The target was a macro domain-containing protein from Eubacteriales, possibly one domain of a longer chain: MNIREEQKDLFVVPQGYYLAHCISGDYALGAGIAKQFVDVYNMRYKLHSQYPIPDGEKYAHVGKAILVDNVFNLVTKPRCFQKPTYETLYDALVDMRDYCEEYDIVKIAMPRIGCGLDRLEWDKVYDMLETVFYTTDIEILICTL

The starting design was a minibinder of 79 residues: GAAELAALRAEFLQRVLEEQKRDGGDLDELRGMSDEELYRFLARQAFRFPDEDDRMAALTTPEQIEILVREFREILARE

Predicted starting complex, target first:
């Protein structure tokens, strides 16, 4: 596994990268970089269409990675006004890694996930990425502005 | 240093063991885990603990988790 960080727009990374970002299980995608995923990919509509929230539930299962197009939507909190924990981020990252192993996905680009509005500390999230992907041959590109 | 990390690992593993016993966890299930499964289990616990005790953040590296796997197997064998 290899993690590198570049000052780069996530939405112009080269062909061959899958993208990842965090979402709430209610599919709000109303803040931060998730708004760009709505604008560029129509992501809110696609999530509701392809992975409808089950009848009687208020949100999708936390700790899962939902793949739409080339984008992993990491469900790290139930509703948009809540905050993730390191446990829920860990579970979603493991789910994403398992997807990548099964389908031979080897290049992922992402922002500094879980940080900023979600208030997780980047140095701890970086360590988590290393620990989760340690045994893989996956390349991770962290895109910063 | 090395002695401080070893003491911290012992504290961490005792805490995990106590939680498993208290919460009705199946120690035989843990004994039956592969190294990768136990690595995942212990890593998840290690990332949970920094919210409560910032010292535990030192245990979240792959190297420390691999050591935790070996040390926890020794503990589980004595139980």
């Amino acid at each position: 596994m290899n993690i590198r960080e570049e000052q780069k727009d996530l939405f112009v990374v080269p062909q061959g990268y899958y993208l990842a970002h965090c979402i709430s299980g209610d599919y709000a995608l109303g803040a931060g970089i998730a708004k760009q995923f709505v604008d560029v990919y129509n992501m809110r509509y696609k999530l509701h269409s392809q992975y409808p929230i089950p009848d009687g539930e208020k949100y999708a299962h936390v700790g899962k990675a939902i793949l739409v197009d080339n984008v992993f939507n990491l469900v790290t909190k139930p509703r948009c006004f809540q905050k993730p924990t390191y446990e829920t981020l860990y579970d979603a990252l493991v789910d994403m890694r398992d997807y990548c192993e099964e389908y031979d996905i080897v290049k992922i680009a992402m922002p500094r996930i879980g940080c900023g509005l979600d208030r997780l500390e980047w140095d701890k999230v970086y360590d988590m990425l290393e620990t989760v992907f340690y045994t893989t041959d996956i390349e991770i590109l962290i895109c910063t502005l | 240093g090395a002695a401080e990390l070893a003491a911290l690992r012992a504290e961490f593993l005792q805490r995990v063991l106590e939680e498993q016993k208290r919460d009705g966890g199946d120690l035989d299930e843990l004994r039956g885990m592969s190294d990768e499964e136990l690595y995942r289990f212990l890593a998840r616990q290690a990332f949970r603990f920094p919210d409560e005790d910032d010292r535990m953040a030192a245990l979240t590296t792959p190297e420390q988790i691999e050591i935790l796997v070996r040390e926890f197997r020794e503990i589980l064998a004595r139980e």

The site was a mostly helical face of the target, with an acidic stretch at E87, D91 and D98 and a largely uncharged patch around Y90, M128, T131 and Y134. The binder laid its third helix across it, with further contacts from helices 4 and 5. Throughout, residues numbered 85 and above belong to the target, and lower numbers to the binder.

Nothing was measured in a lab: the structures were computed, and each effect was judged by a prediction model's interface score. Each trial was compared with the parent, the best design up to that point.

The first trial swapped R to Y at position 44, in helix 3, where the arginine lay against the target's E87 and Y90 and formed salt bridges with E87 and D91. This was predicted to weaken binding severely, and the model could not place the binder reliably. A stiff, neutral ring probably suited this acidic spot poorly.

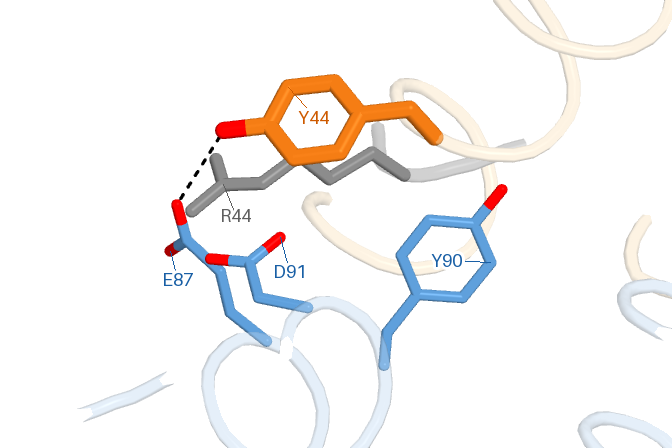
R to Y at position 44 near E87, Y90 and D91, with the old side chain gray, the new one orange and target residues blue. Each close-up shows one of several predicted models, with close polar atoms joined by dashes; the description keeps to bonds found in a majority of the models.

Next came T to K at position 60, in helix 4, where the threonine made a backbone hydrogen bond to T131. The result was superior by the score and became the parent. The lysine only grazed D127 and T131, but contacts shifted elsewhere: the binder's E36 reached T135 and Y39 reached Y134, while R40 lost its bonds to Y90 and D98. The gain may have come from this resettling more than from the lysine's own contacts.

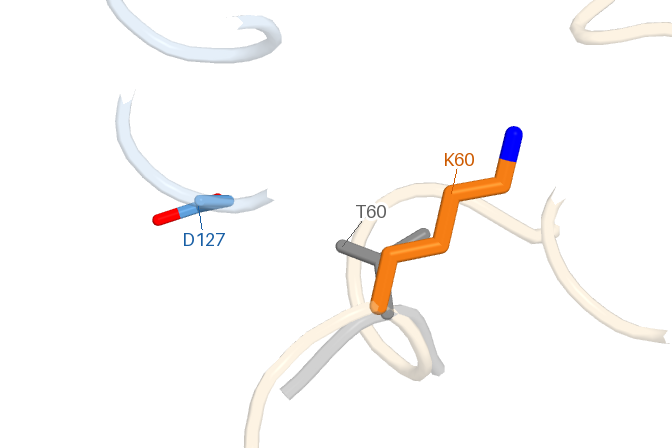
T to K at position 60, beside the target's D127.

The third trial paired A to W at position 43 with D to E at position 54. The alanine, in helix 3, lightly touched Y90 and T131, and the aspartate, in helix 4, formed a salt bridge with K124. The pair was far inferior by the score, with no trustworthy placement. Crowding by tryptophan was a plausible cause, though the two swaps could not be separated.

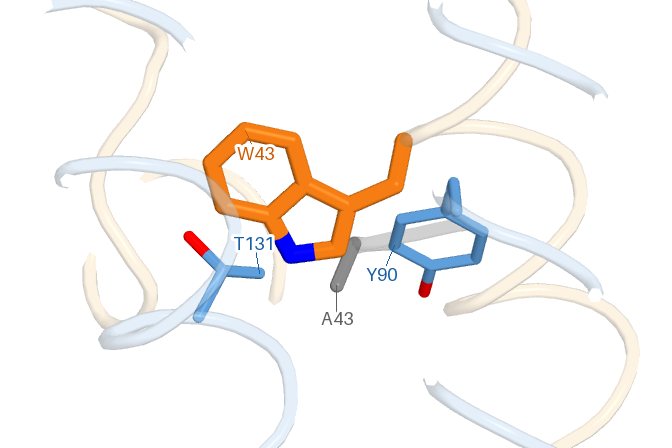
A to W at position 43, with the target's Y90 and T131.

R to Y at position 44 was then tried on the K60 parent, whose arginine still bridged E87 and D91 and contacted Y90. Predicted binding fell sharply, and again no dependable complex emerged. The apparent mismatch of the ring had persisted in both backgrounds.

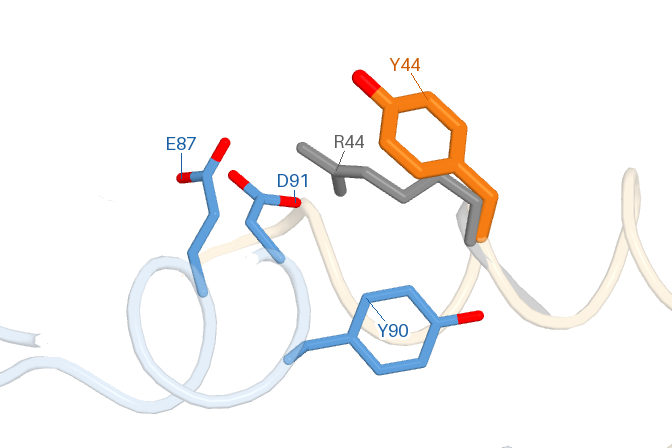
R to Y at position 44 in the K60 design, near the target's E87, Y90 and D91.

The fifth trial made R to S at position 40, in helix 3. This arginine rested against the like-charged R97, formed a salt bridge with E101 and hydrogen-bonded to T135. The swap was predicted to weaken binding greatly, leaving the binder's placement uncertain. Serine presumably lacked the reach and charge to engage those partners.

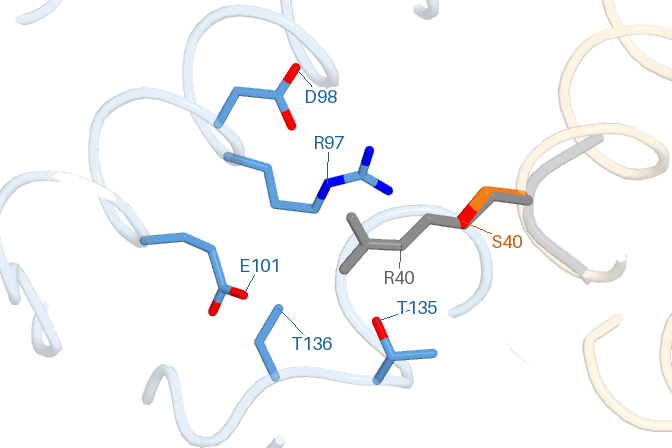
R to S at position 40, with the target's R97, D98, E101 and T135.

Its neighbor was next, with Y to E at position 39. The tyrosine hydrogen-bonded to the backbone of T131 and leaned on Y134 and T135. By the score, the variant was much inferior, and it had no reliable fit. Glutamate probably failed to replace the ring's packing, and it cannot ordinarily donate a hydrogen bond.

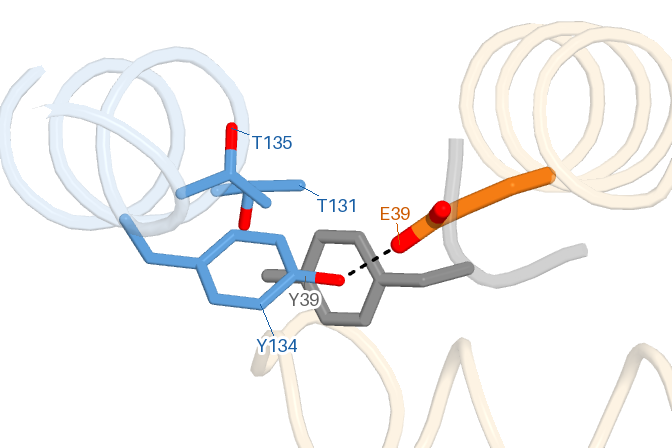
Y to E at position 39, near the target's T131, Y134 and T135.

A to L at position 43 was tested alone, replacing the methyl group that brushed Y90 and T131. It was predicted to weaken binding drastically, and the model found no convincing arrangement. With the earlier tryptophan, this suggested that the helix passed too close to the target here to admit a large side chain.

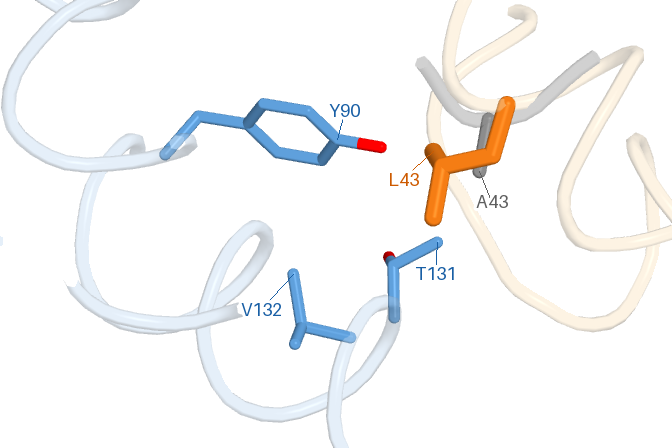
A to L at position 43, facing the target's Y90, T131 and V132.

The eighth trial swapped R to K at position 44, the arginine that contacted E87, D91 and Y90. Predicted binding was essentially unchanged, and the parent stayed. Lysine kept the packing and a backbone hydrogen bond to Y90 but made neither salt bridge. Those particular bridges therefore seemed dispensable, provided the side chain remained long, flexible and positive.

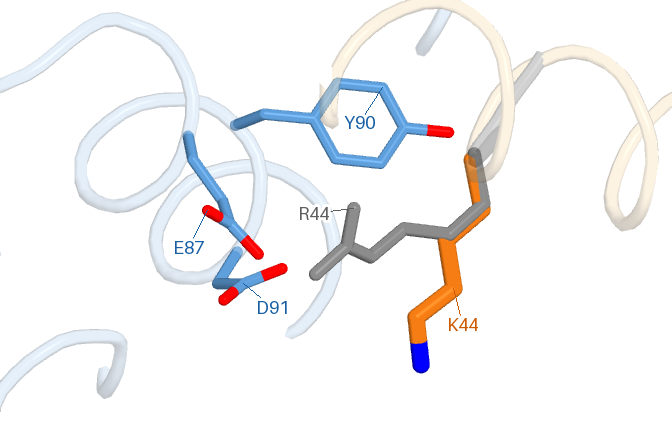
R to K at position 44, among the target's E87, Y90 and D91.

Then F to A at position 47 was combined with D to Q at position 54. The phenylalanine, in helix 3, sat against Y90, M128 and T131, while the aspartate paired with K124. Together the swaps were far inferior by the score, and the complex could not be modelled with confidence. Removing the ring likely left a hydrophobic gap, although the lost charge may also have mattered.

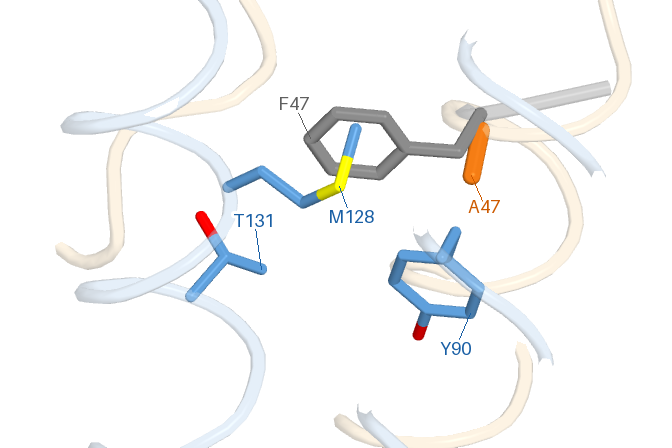
F to A at position 47, with the variant laid onto the earlier design's pose near the target's Y90, M128 and T131.

The tenth trial was P to L at position 50, where the helix 3 proline had no lasting contact with the target. This swap was predicted to strengthen binding and was carried forward alongside K60. Leucine packed against Y86 and K124. Elsewhere, E36 gained a salt bridge with R97 and R40 recovered its bonds to Y90 and D98, while E36 and Y39 left T135. Added hydrophobic contact was a likely reason, and removing a proline may also have eased the helix.

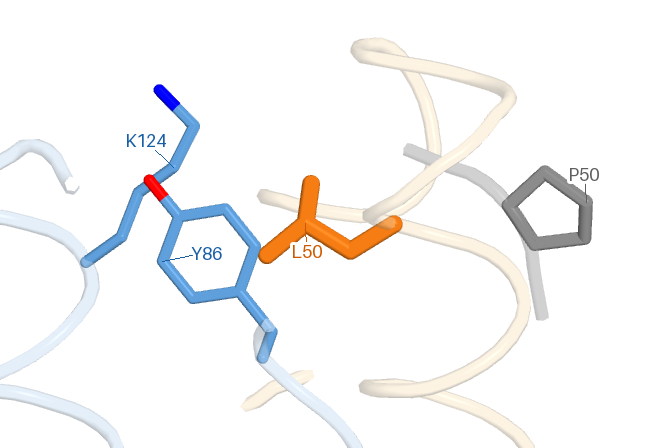
P to L at position 50, beside the target's Y86 and K124.

Q to R at position 20 altered a helix 1 residue that made no consistent target contact. It was level with the parent by the score and was not kept. The arginine also stayed clear of the target, which probably explained the indifference, although the salt bridge from E36 to R97 disappeared.

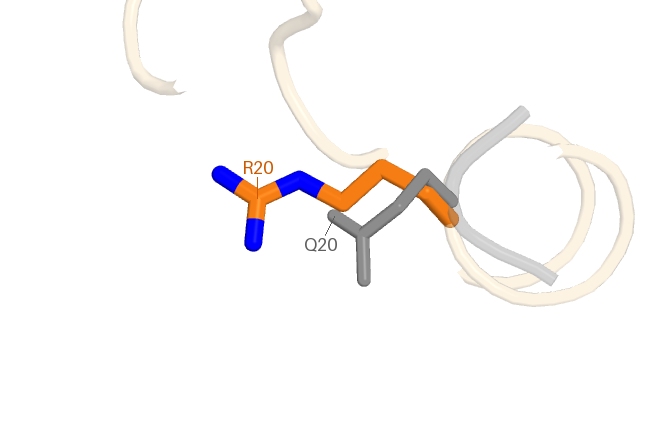
Q to R at position 20, with no target residue close enough to draw.

E to T at position 52 changed a helix 3 residue that likewise had no regular partner on the target. Predicted binding stayed about the same, so the parent was retained. Threonine found no partner either, suggesting that this position lay outside the working face of the helix.

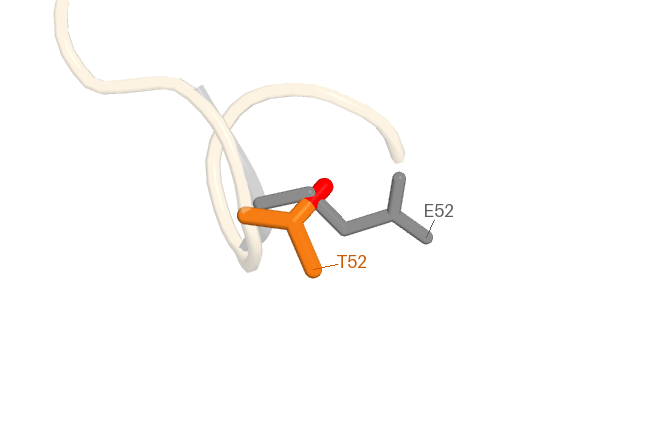
E to T at position 52, with no target residue near enough to show.

The thirteenth trial made Y to L at position 39, where the tyrosine now lay against T131 and hydrogen-bonded to its backbone. The variant was inferior by the score. Leucine touched Y134 but lost both links to T131. Hydrophobic bulk apparently did part of the job, given the larger loss with glutamate, but could not stand in for the ring and its hydroxyl.

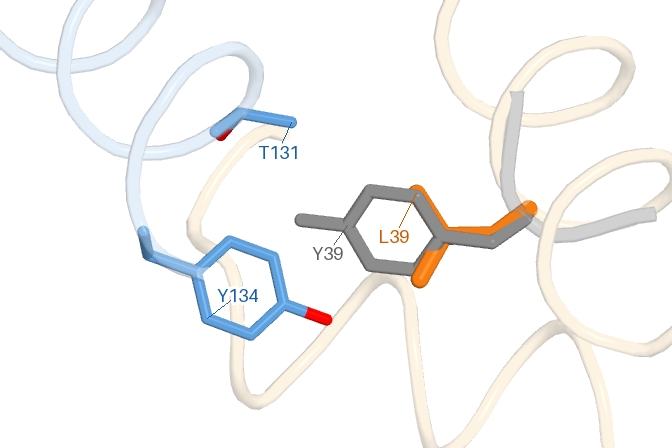
Y to L at position 39, with the target's T131 and Y134.

R to K at position 40 followed. The arginine made a backbone hydrogen bond to Y90 and a salt bridge with D98, close to R97. The swap was predicted to weaken binding. Lysine preserved all of those interactions, so the contacts did not explain the loss.

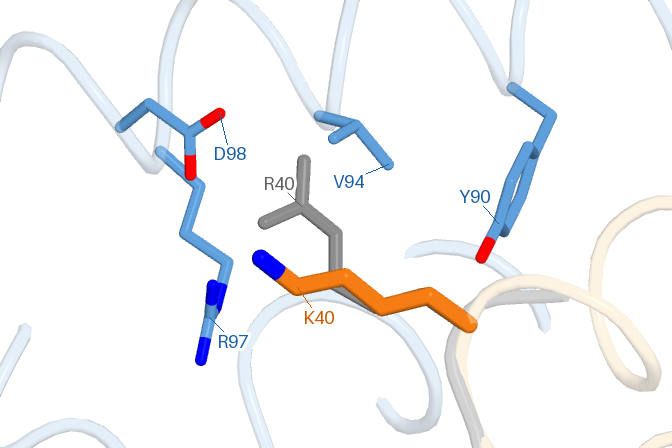
R to K at position 40, near the target's Y90, V94, R97 and D98.

F to I at position 47 replaced a ring that now contacted Y86, Y90, M128 and T131. The score put this variant far below the parent. Isoleucine kept the first three partners but lost T131, while Y39 lost its hydrogen bond and R40 shifted toward E101 and T135. A shorter, branched side chain seemingly could not fill the space well enough to hold its neighbors in place.

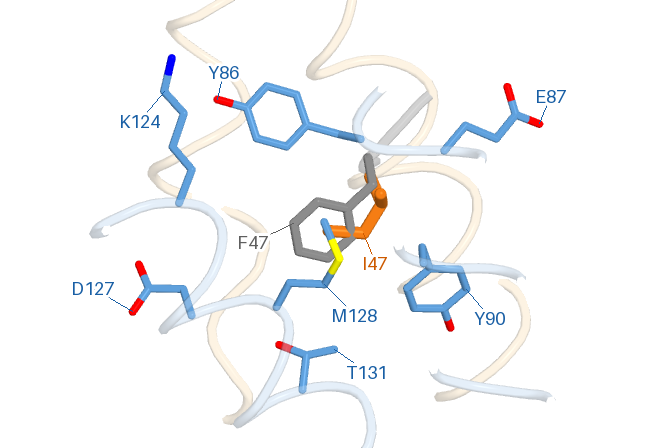
F to I at position 47, with target residues including Y86, Y90, M128 and T131.

The sixteenth trial swapped A to K at position 57, in helix 4, where the alanine just brushed K124. It was predicted to weaken binding. The new lysine made fuller contact with K124, but repulsion between the two positive charges may have outweighed that packing.

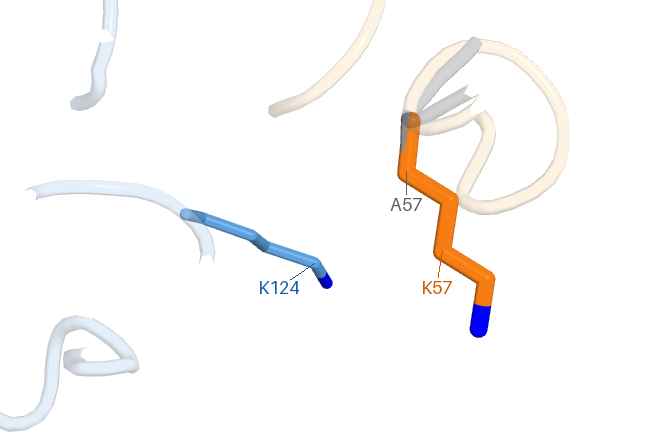
A to K at position 57, next to the target's K124.

R to Y at position 40 was then joined with R to N at position 44. The first arginine bonded to Y90 and D98, and the second contacted Y90 and bridged E87 and D91. The combination was greatly inferior by the score and gave no credible placement. Losing both positive charges opposite the acidic stretch was a likely cause, though neither swap was isolated.

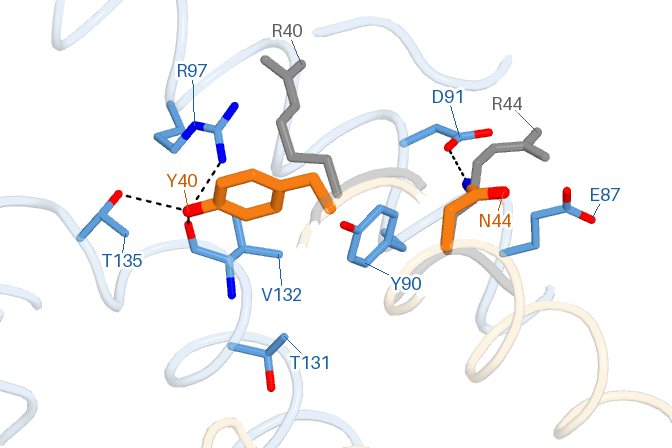
R to Y at position 40 and R to N at position 44, with target residues including E87, Y90, D91 and R97.

The eighteenth trial combined E to A at position 4 with K to T at position 60. The glutamate, in helix 1, had no persistent target contact. The lysine by now lay against K124 and D127, with a salt bridge to D127 and a backbone hydrogen bond to T131. The pair was predicted to strengthen binding substantially and became the parent. Alanine made no contact, threonine kept only the bond to T131, and A57 settled against K124. The contacts did not readily explain so large a gain, and neither swap could be credited alone. Lysine's earlier advantage may have depended on the background, which then lacked L50.

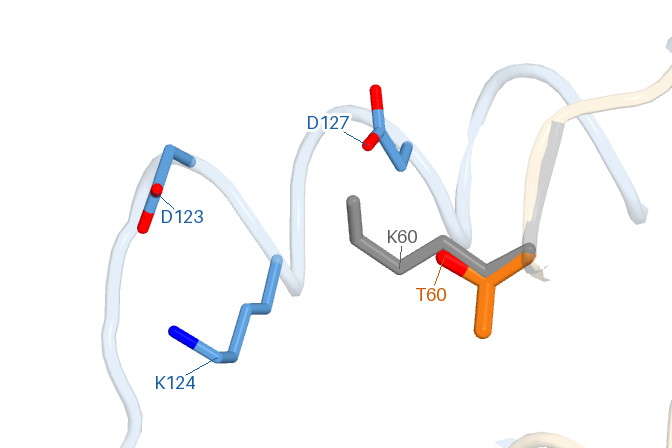
K to T at position 60, near the target's D123, K124 and D127.

That design was the best overall, far superior to the start by the score and with a confidently predicted interface. It differed from the start only by E to A at position 4 and P to L at position 50: GAAALAALRAEFLQRVLEEQKRDGGDLDELRGMSDEELYRFLARQAFRFLDEDDRMAALTTPEQIEILVREFREILARE

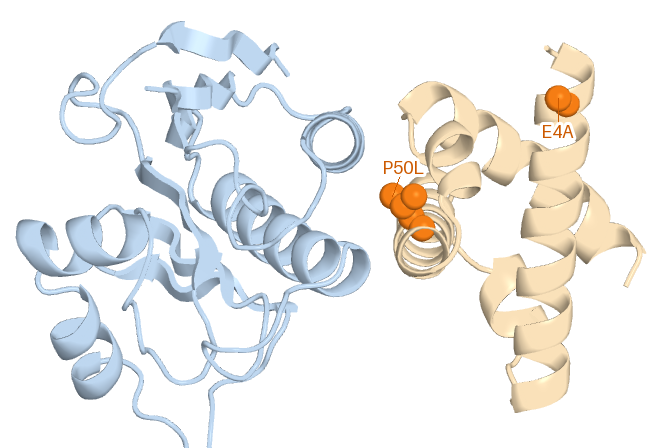
The whole final complex, with the target pale blue, the binder pale orange and side chains that differ from the start as orange spheres.

For this target, the predictions favored an interface carried by the binder's third helix. They favored tyrosine at 39, bonding to the backbone of T131, phenylalanine at 47 against Y90 and M128, and leucine at 50 against Y86 and K124. Opposite the acidic stretch, they preferred arginine at 40 and either arginine or lysine at 44. Small alanines suited 43 and 57, the preference at 60 remained unsettled, and the swaps at 20 and 52 made little difference. The changes to avoid, by these predictions, were adding bulk at 43, removing the rings at 39 or 47, neutralizing 40 or 44, and placing a lysine at 57 against the target's K124.